The starting design is a 125-residue nanobody modelled against an HMA domain-containing protein from an endosymbiont of Galathealinum brachiosum.

Target sequence: MSEQHYFRINGLNDESCVLKIEKALQAKSGVESFEIDFESEMAFIKSELSAEEISRVIDKEGYNAILIPE

Starting nanobody: QVQLVESGGGSVQAGGSLRLSCAASGQTDSIAALGWFRQAPGKEREGVAALGRFTGKTYYADSVKGRFTVSLDNAKNTVYLQMNSLKPEDTALYYCAAGKYSGYDYLDPEEYDYWGQGTQVTVSA

The predicted pose of the binder on its target:
């Protein structure tokens, strides 16, 4: 069942970082949809994956994804 | 699979107003962005206004800022474009679009996965 997760992403130095994270998330099976906001450094991700699996995808690209509790 | 149906187009005189609607159906929970695009004869399709579904942020082409307002009714899965102070150069076929993945350029049509058939807006001098 897909759930919405919110992350703060550290290390977003320019808008090209958003493209890298978008491509990594689009390639990951189980990610249903997402919005990444460069200005607020937030990611809004709907996925069947756990928050830990999602943060690993983002961290592998060289960023630090911190889950925001609801 | 998302279906988009536009309505509300028509003919108005310059200075008039129109409100476009786009009803979304299907797997609408997978939509992250909604946008309005337009194409005039002999021109390329251009982004007009867009909305990030999770952020609530709105984005506008410079040519429509202050005149157009995009909004979303989540309960009805319907996105609107309120067009005020219309000019003849706003004459175009207006398309609704939806995307699953967004964050880079909300007015880039290549960022959108689903498209409506369009509704005509004609503004006479």
């Amino acid at each position: 069942m897909s759930e919405q997760h919110y992350f703060r992403i550290n290390g977003l130095n320019d808008e090209s970082c958003v493209l890298k994270i978008e491509k990594a998330l689009q390639a990951k099976s189980g990610v249903e949809s997402f919005e990444i906001d460069f200005e607020s450094e937030m990611a809004f991700i709907k996925s069947e994956l756990s928050a830990e699996e999602i943060s690993r995808v983002i961290d592998k690209e060289g960023y630090n994804a911190i889950l925001i509790p609801e | 699979q998302v279906q988009l149906v536009e309505s509300g187009g028509g003919s108005v005189q310059a200075g008039g107003s129109l409100r476009l609607s786009c009803a979304a159906s299907g797997q609408t929970d997978s939509i992250a962005a909604l946008g309005w695009f337009r194409q005039a004869p002999g021109k390329e399709r251009e982004g007009v206004a867009a909305l990030g579904r999770f952020t609530g942020k709105t984005y506008y082409a410079d040519s429509v800022k202050g005149r157009f307002t995009v909004s979303l009714d989540n309960a009805k899965n319907t996105v609107y474009l309120q067009m005020n102070s219309l000019k003849p150069e706003d004459t175009a076929l207006y398309y609704c679009a939806a995307g699953k993945y967004s964050g880079y350029d909300y007015l880039d049509p290549e960022e959108y996965d689903y498209w409506g058939q369009g509704t005509q807006v004609t503004v006479s001098a």

All structures and outcomes here come from computational prediction, and none has been measured. Residues are numbered sequentially along each chain, without an antibody numbering scheme.

The nanobody sits along an acidic target strand. In CDR3, Lys100 and Ser102 pair backbone to backbone with target Phe34 and Ile36, while Tyr101 and Tyr104 lean against a neighboring helix. In CDR2, Phe54 and Thr55 cover target Glu35 and Phe44, and Lys57 forms salt bridges with target Asp37 and Glu39. CDR1 reaches target Lys46 through Asp29. Mutations always refer to the nanobody.

The design with F54N and T55N is predicted to bind far worse than the start, which remains the running best. The original residues lie against target Glu35 and Phe44, and polar asparagines may cover that patch poorly. The variant cannot be placed reliably, so its contacts are unknown.

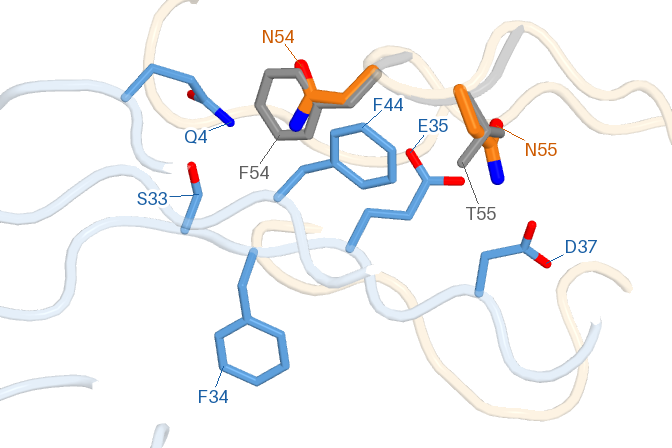
F54N and T55N are overlaid on the earlier pose near target Glu35 and Phe44, with old side chains gray, new ones orange and target residues blue. Throughout, dashed lines are the polar contacts of just the one model drawn; a bond that most other predictions lack is treated as absent in the text.

F54L with Y101F is computed to be unfavorable. Leu54 keeps target Glu35 and Phe44 but loses Gln4, while Phe101 retains the tyrosine's packing and adds Glu32. The loss of CDR3 backbone hydrogen bonds to target Glu22 and of the Lys46 salt bridge may contribute.

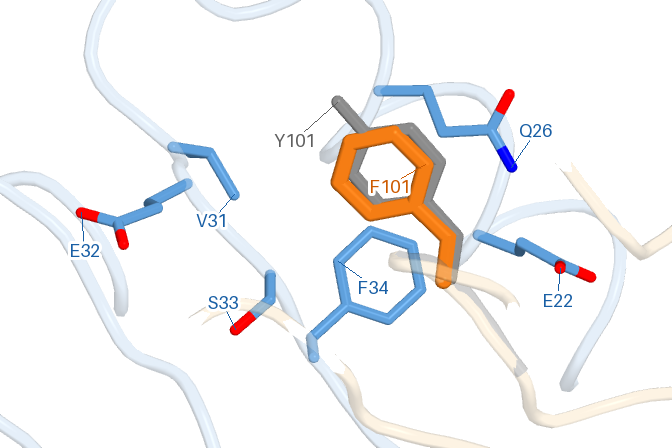
Y101F is shown with target Gln26, Glu32, Ser33 and Phe34.

D29E and S102T leave predicted binding essentially unchanged, and neither is kept. Glu29 only grazes target Lys46, suggesting that the former salt bridge is dispensable. Thr102 preserves the backbone pairing with target Phe34 and Ile36.

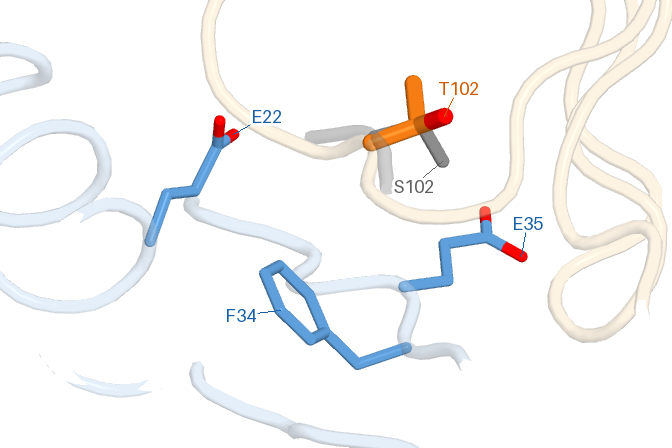
S102T is shown with target Glu22, Phe34 and Glu35.

Together, F54H, T55S and S102L are predicted to strengthen binding greatly, and all enter the running best. His54 and Ser55 touch less of the target but keep their hydrogen bonds to Glu35 and their contact with Phe44. Leu102 maintains the backbone pairing, and nanobody Tyr101 gains a hydrogen bond to the target Glu32 backbone. Leucine may favor an extended loop conformation, though no mutation can be credited alone.

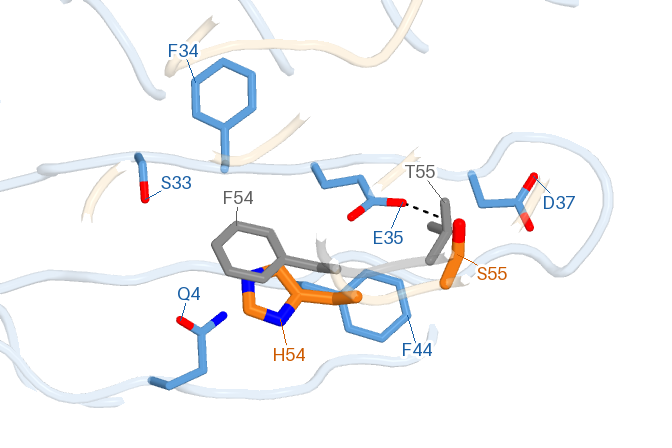
F54H and T55S are shown with target Gln4, Glu35, Asp37 and Phe44.

The design carrying D29S and S55T ranks worse. Ser29 adds hydrogen bonds to target Glu32 and Lys46, and Thr55 adds packing against Glu35. However, nanobody Tyr101 and Tyr106 lose their hydrogen bonds to the target backbone, which may outweigh those gains.

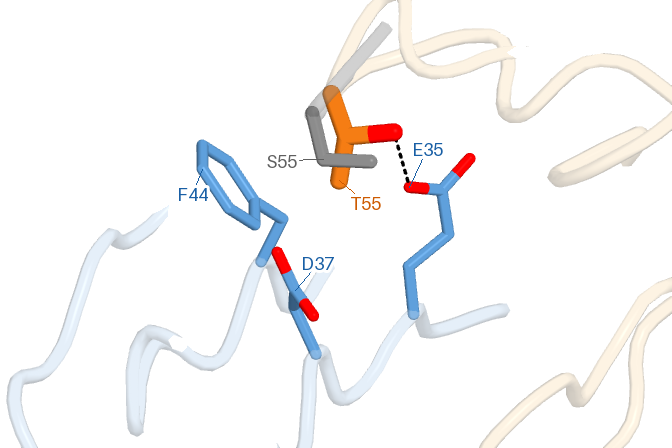
S55T is shown with target Glu35, Asp37 and Phe44.

G52Y and L102G are predicted to impair binding severely. Tyr52 presses against target Glu35, which glycine hardly reached, and Gly102 still pairs with the strand. Nanobody Ser55 loses target Phe44, and Tyr101 loses Glu32. Crowding in CDR2 or added flexibility in CDR3 could be responsible.

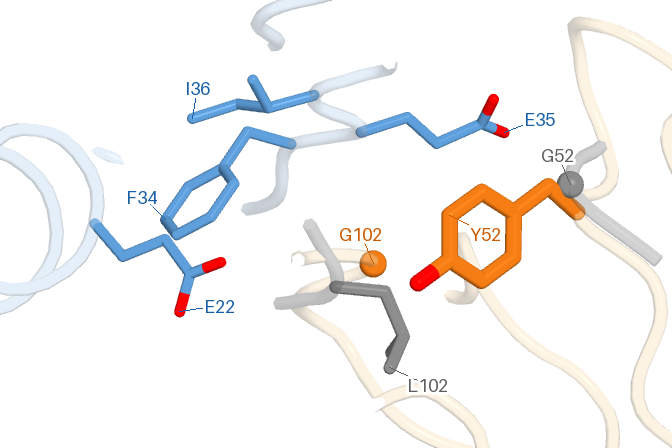
L102G and G52Y are shown with target Phe34, Glu35 and Ile36.

The reversions H54F and L102S rank far worse. Phe54 regains target Gln4 and Ser102 keeps the pairing, but nanobody Tyr101 and Tyr106 again lose their bonds to the target backbone. This design differs from the start only by T55S, which therefore seems insufficient for the earlier gain.

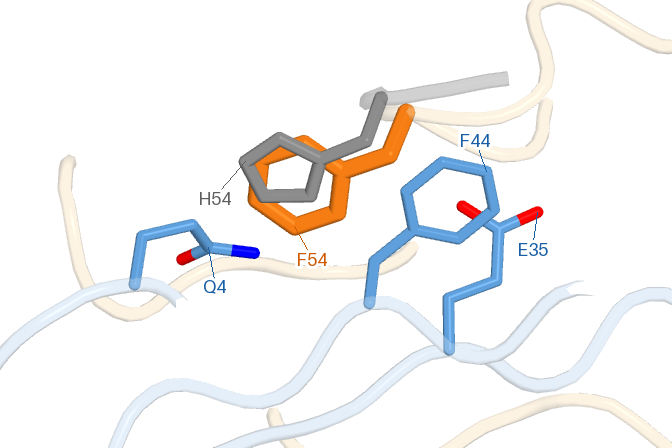
H54F is shown with target Gln4, Glu35 and Phe44.

Combining D29S, Y101L and L102S is computed to be highly unfavorable and yields no dependable binding geometry. Asp29 contributes little direct contact, whereas Tyr101 spans target Gln26 and Glu32 to Phe34. Removing that ring along with Leu102 plausibly unsettles CDR3.

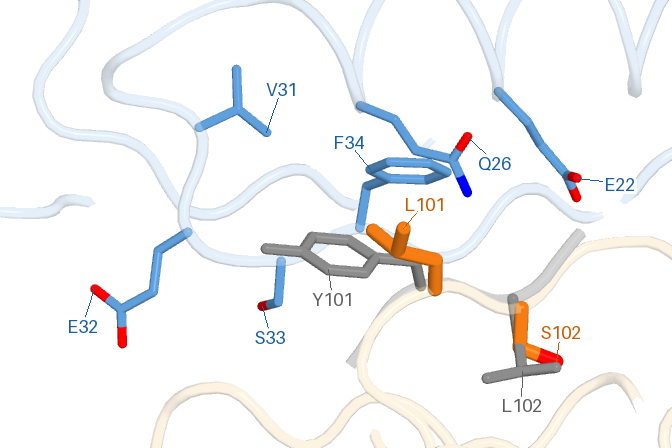
Y101L and L102S are shown with target Glu22, Gln26, Ser33 and Phe34.

H54T with Y106R is predicted to improve binding, and this design becomes the running best. Thr54 keeps histidine's contacts, adds a hydrogen bond to target Gln4 and touches Tyr6. Arg106 gives up tyrosine's packing on target Glu35 but retains the bond to the Ile36 backbone, lies against Phe38 and forms a salt bridge with Glu39. A long cationic side chain appears well suited to this aromatic and acidic patch. Nanobody Leu102 now also contacts Glu35.

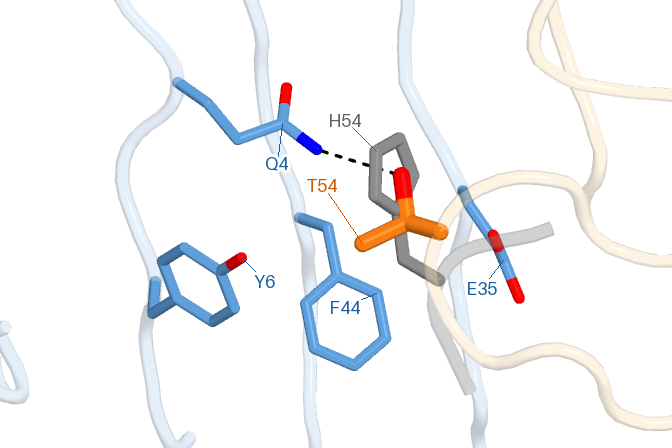
H54T is shown with target Gln4, Tyr6, Glu35 and Phe44.

K100D and D105L are predicted to weaken binding sharply. Asp100 keeps the backbone bond to target Phe34 and touches Ser33, while Leu105 turns a marginal contact with Leu19 into packing. Nanobody Arg106 loses its bond to target Ile36. Replacing a positive charge with a negative one near target Glu32 is a possible cause.

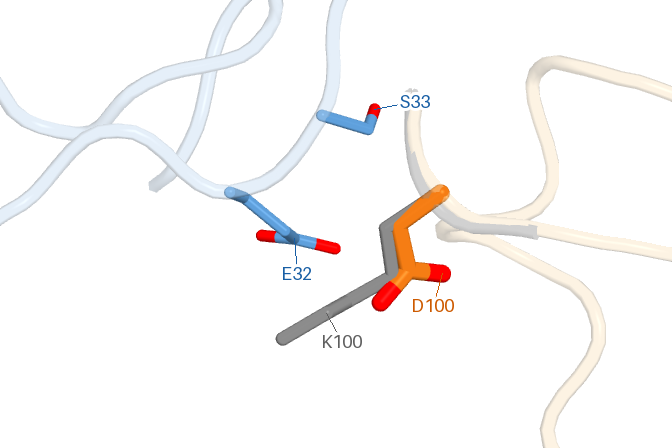
K100D is shown with target Glu32 and Ser33.

The design with G52L, S55K and D105S ranks far worse, and its position on the target is uncertain. Gly52 and Asp105 make little contact, but Ser55 hydrogen-bonds to target Glu35. Leucine and lysine may be too bulky there, despite lysine's complementary charge.

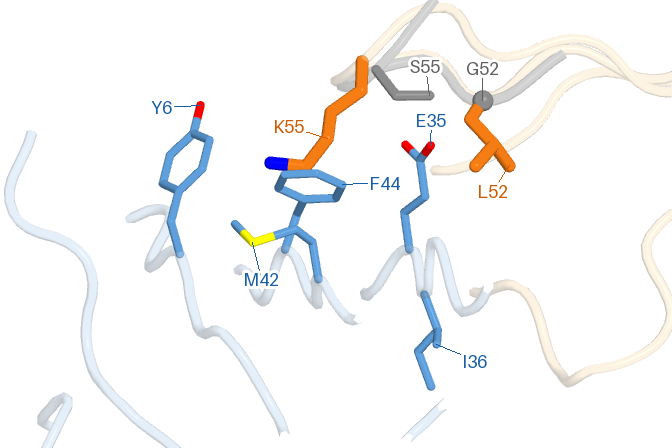
S55K and G52L are overlaid on the earlier pose near target Tyr6, Glu35 and Phe44.

With T54F and R106Y, the nanobody is predicted to bind worse. Phe54 spreads across more of the target sheet but loses the hydrogen bond to Gln4. Tyr106 returns to target Glu35, abandoning Ile36, Phe38 and Glu39. Broader aromatic contact apparently does not compensate for these specific interactions.

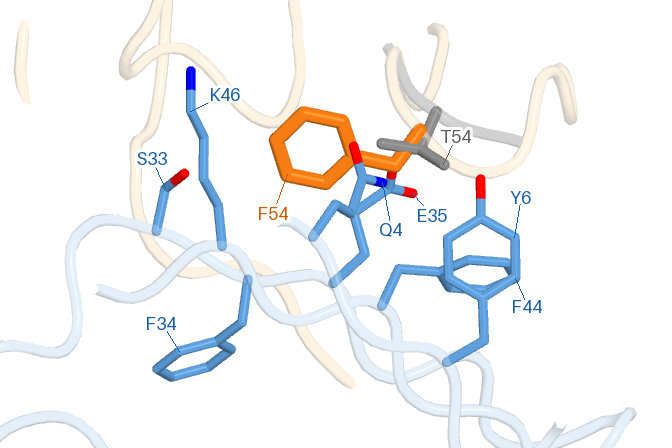
T54F is shown with target Gln4, Ser33, Glu35, Phe44 and Lys46.

Pairing T54F with L102S is computed to be strongly unfavorable. Phe54 lacks threonine's bond to target Gln4 and contact with Tyr6. Ser102 keeps leucine's contacts, yet nanobody Arg106 shifts from target Phe38 and Glu39 to Glu35. The drop exceeds that of the previous design, which also has Phe54, hinting that Leu102 helps organize the loop.

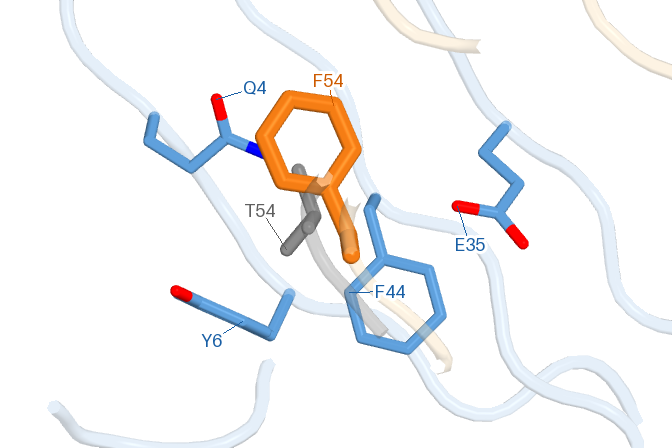
T54F is shown with target Gln4, Tyr6, Glu35 and Phe44.

D105N and E111K rank better, and both join the running best. Asn105 stays at the margin of target Glu15 and Leu19. Lys111 only brushes target Glu22, but it replaces a glutamate that sat close to that like charge. Reduced repulsion is the likely explanation, and nanobody Lys57 also gains a hydrogen bond to target Ser40.

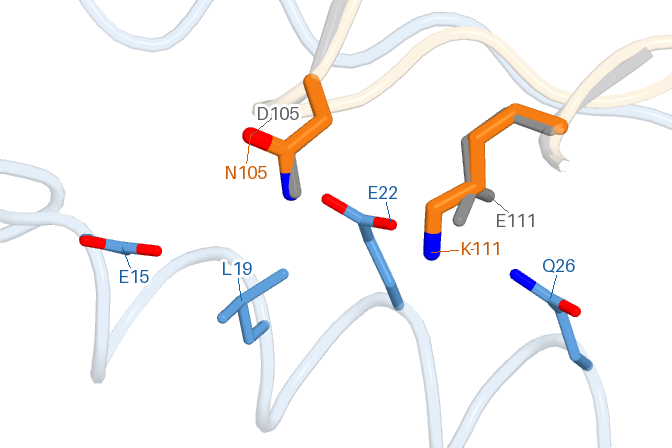
E111K and D105N are shown with target Glu15, Leu19 and Glu22.

G103Y with R106K is predicted to impair binding greatly. Tyr103 contacts target Glu22 and hydrogen-bonds to Gln26, but nanobody Lys100 loses its pairing with target Phe34, suggesting that a ring in place of glycine displaces the loop. Lys106 holds none of arginine's contacts steadily, so charge alone may not suffice.

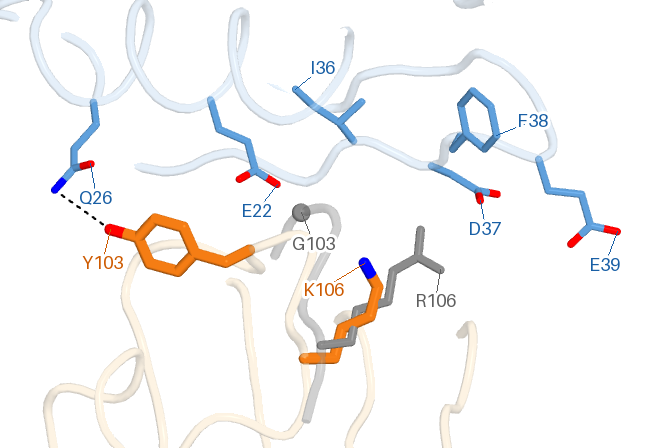
G103Y and R106K are shown with target Glu22, Gln26, Phe38 and Glu39.

K57Y and Y104R are predicted to weaken binding. Arg104 keeps tyrosine's contacts and adds a salt bridge with target Glu15. Tyr57 reaches target Phe44 but forfeits the Asp37 salt bridge and Ser40 hydrogen bond. Those losses, with the bonds from nanobody Thr54 to Gln4 and Arg106 to Ile36, may outweigh the new ion pair.

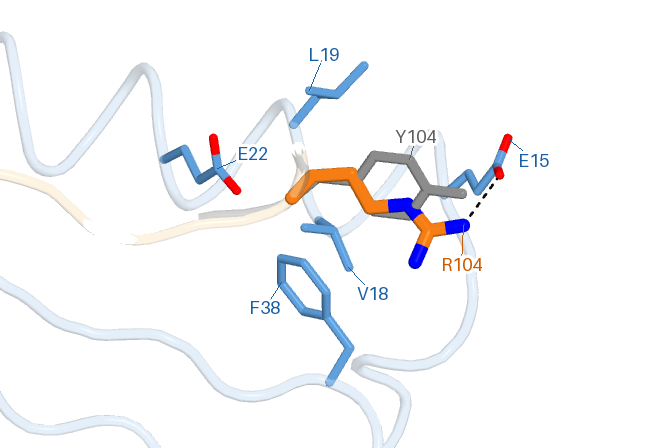
Y104R is shown with target Glu15, Val18, Glu22 and Phe38.

A design with T54S, S55D and R106L ranks far worse and has no trustworthy docked arrangement. Ser54 lacks threonine's methyl group, Asp55 would put an acid beside target Glu35, and Leu106 cannot reproduce arginine's bonds to Ile36 and Glu39. Any of these could contribute.

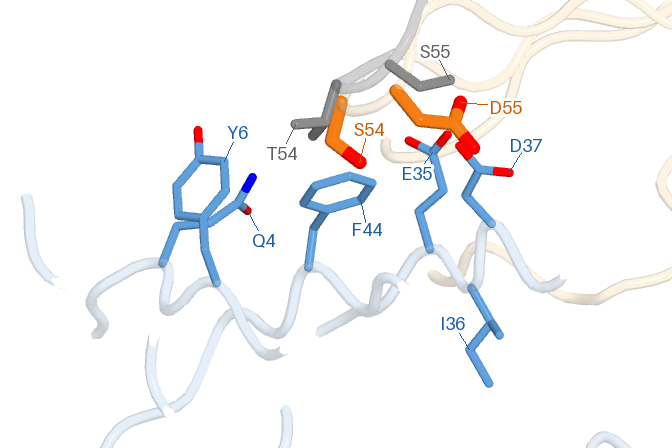
T54S and S55D are overlaid on the earlier pose near target Gln4, Glu35, Asp37 and Phe44.

The best design overall carries F54T, T55S, S102L, D105N, Y106R and E111K. It is predicted to bind far better than the start, with a confidently modelled interface.

Final nanobody: QVQLVESGGGSVQAGGSLRLSCAASGQTDSIAALGWFRQAPGKEREGVAALGRTSGKTYYADSVKGRFTVSLDNAKNTVYLQMNSLKPEDTALYYCAAGKYLGYNRLDPEKYDYWGQGTQVTVSA

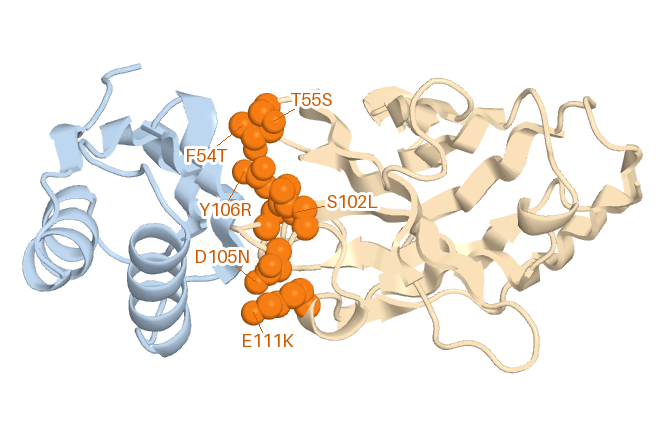
The final complex is shown with the target pale blue, the nanobody pale orange and the changed side chains as orange spheres.

For this target, the predictions favor CDR3 backbone pairing with Phe34 and Ile36 through nanobody Lys100 and Leu102, supported by Tyr101, a small Gly103 and Tyr104. Arg106 suits the target's Ile36 backbone, Phe38 and Glu39. In CDR2, they favor glycine at 52, compact hydroxyl side chains at 54 and 55 facing target Gln4 and Glu35, and lysine at 57 beside Asp37. Neutral 105 and positive 111 are favored together near the acidic helix. Because most mutations are tested in groups, these individual preferences remain inferences. The predictions argue against bulk at 52, 55 or 103, glycine or serine in place of Leu102, acids near the target's carboxylates, and extra contacts gained at the expense of hydrogen bonds to the target backbone.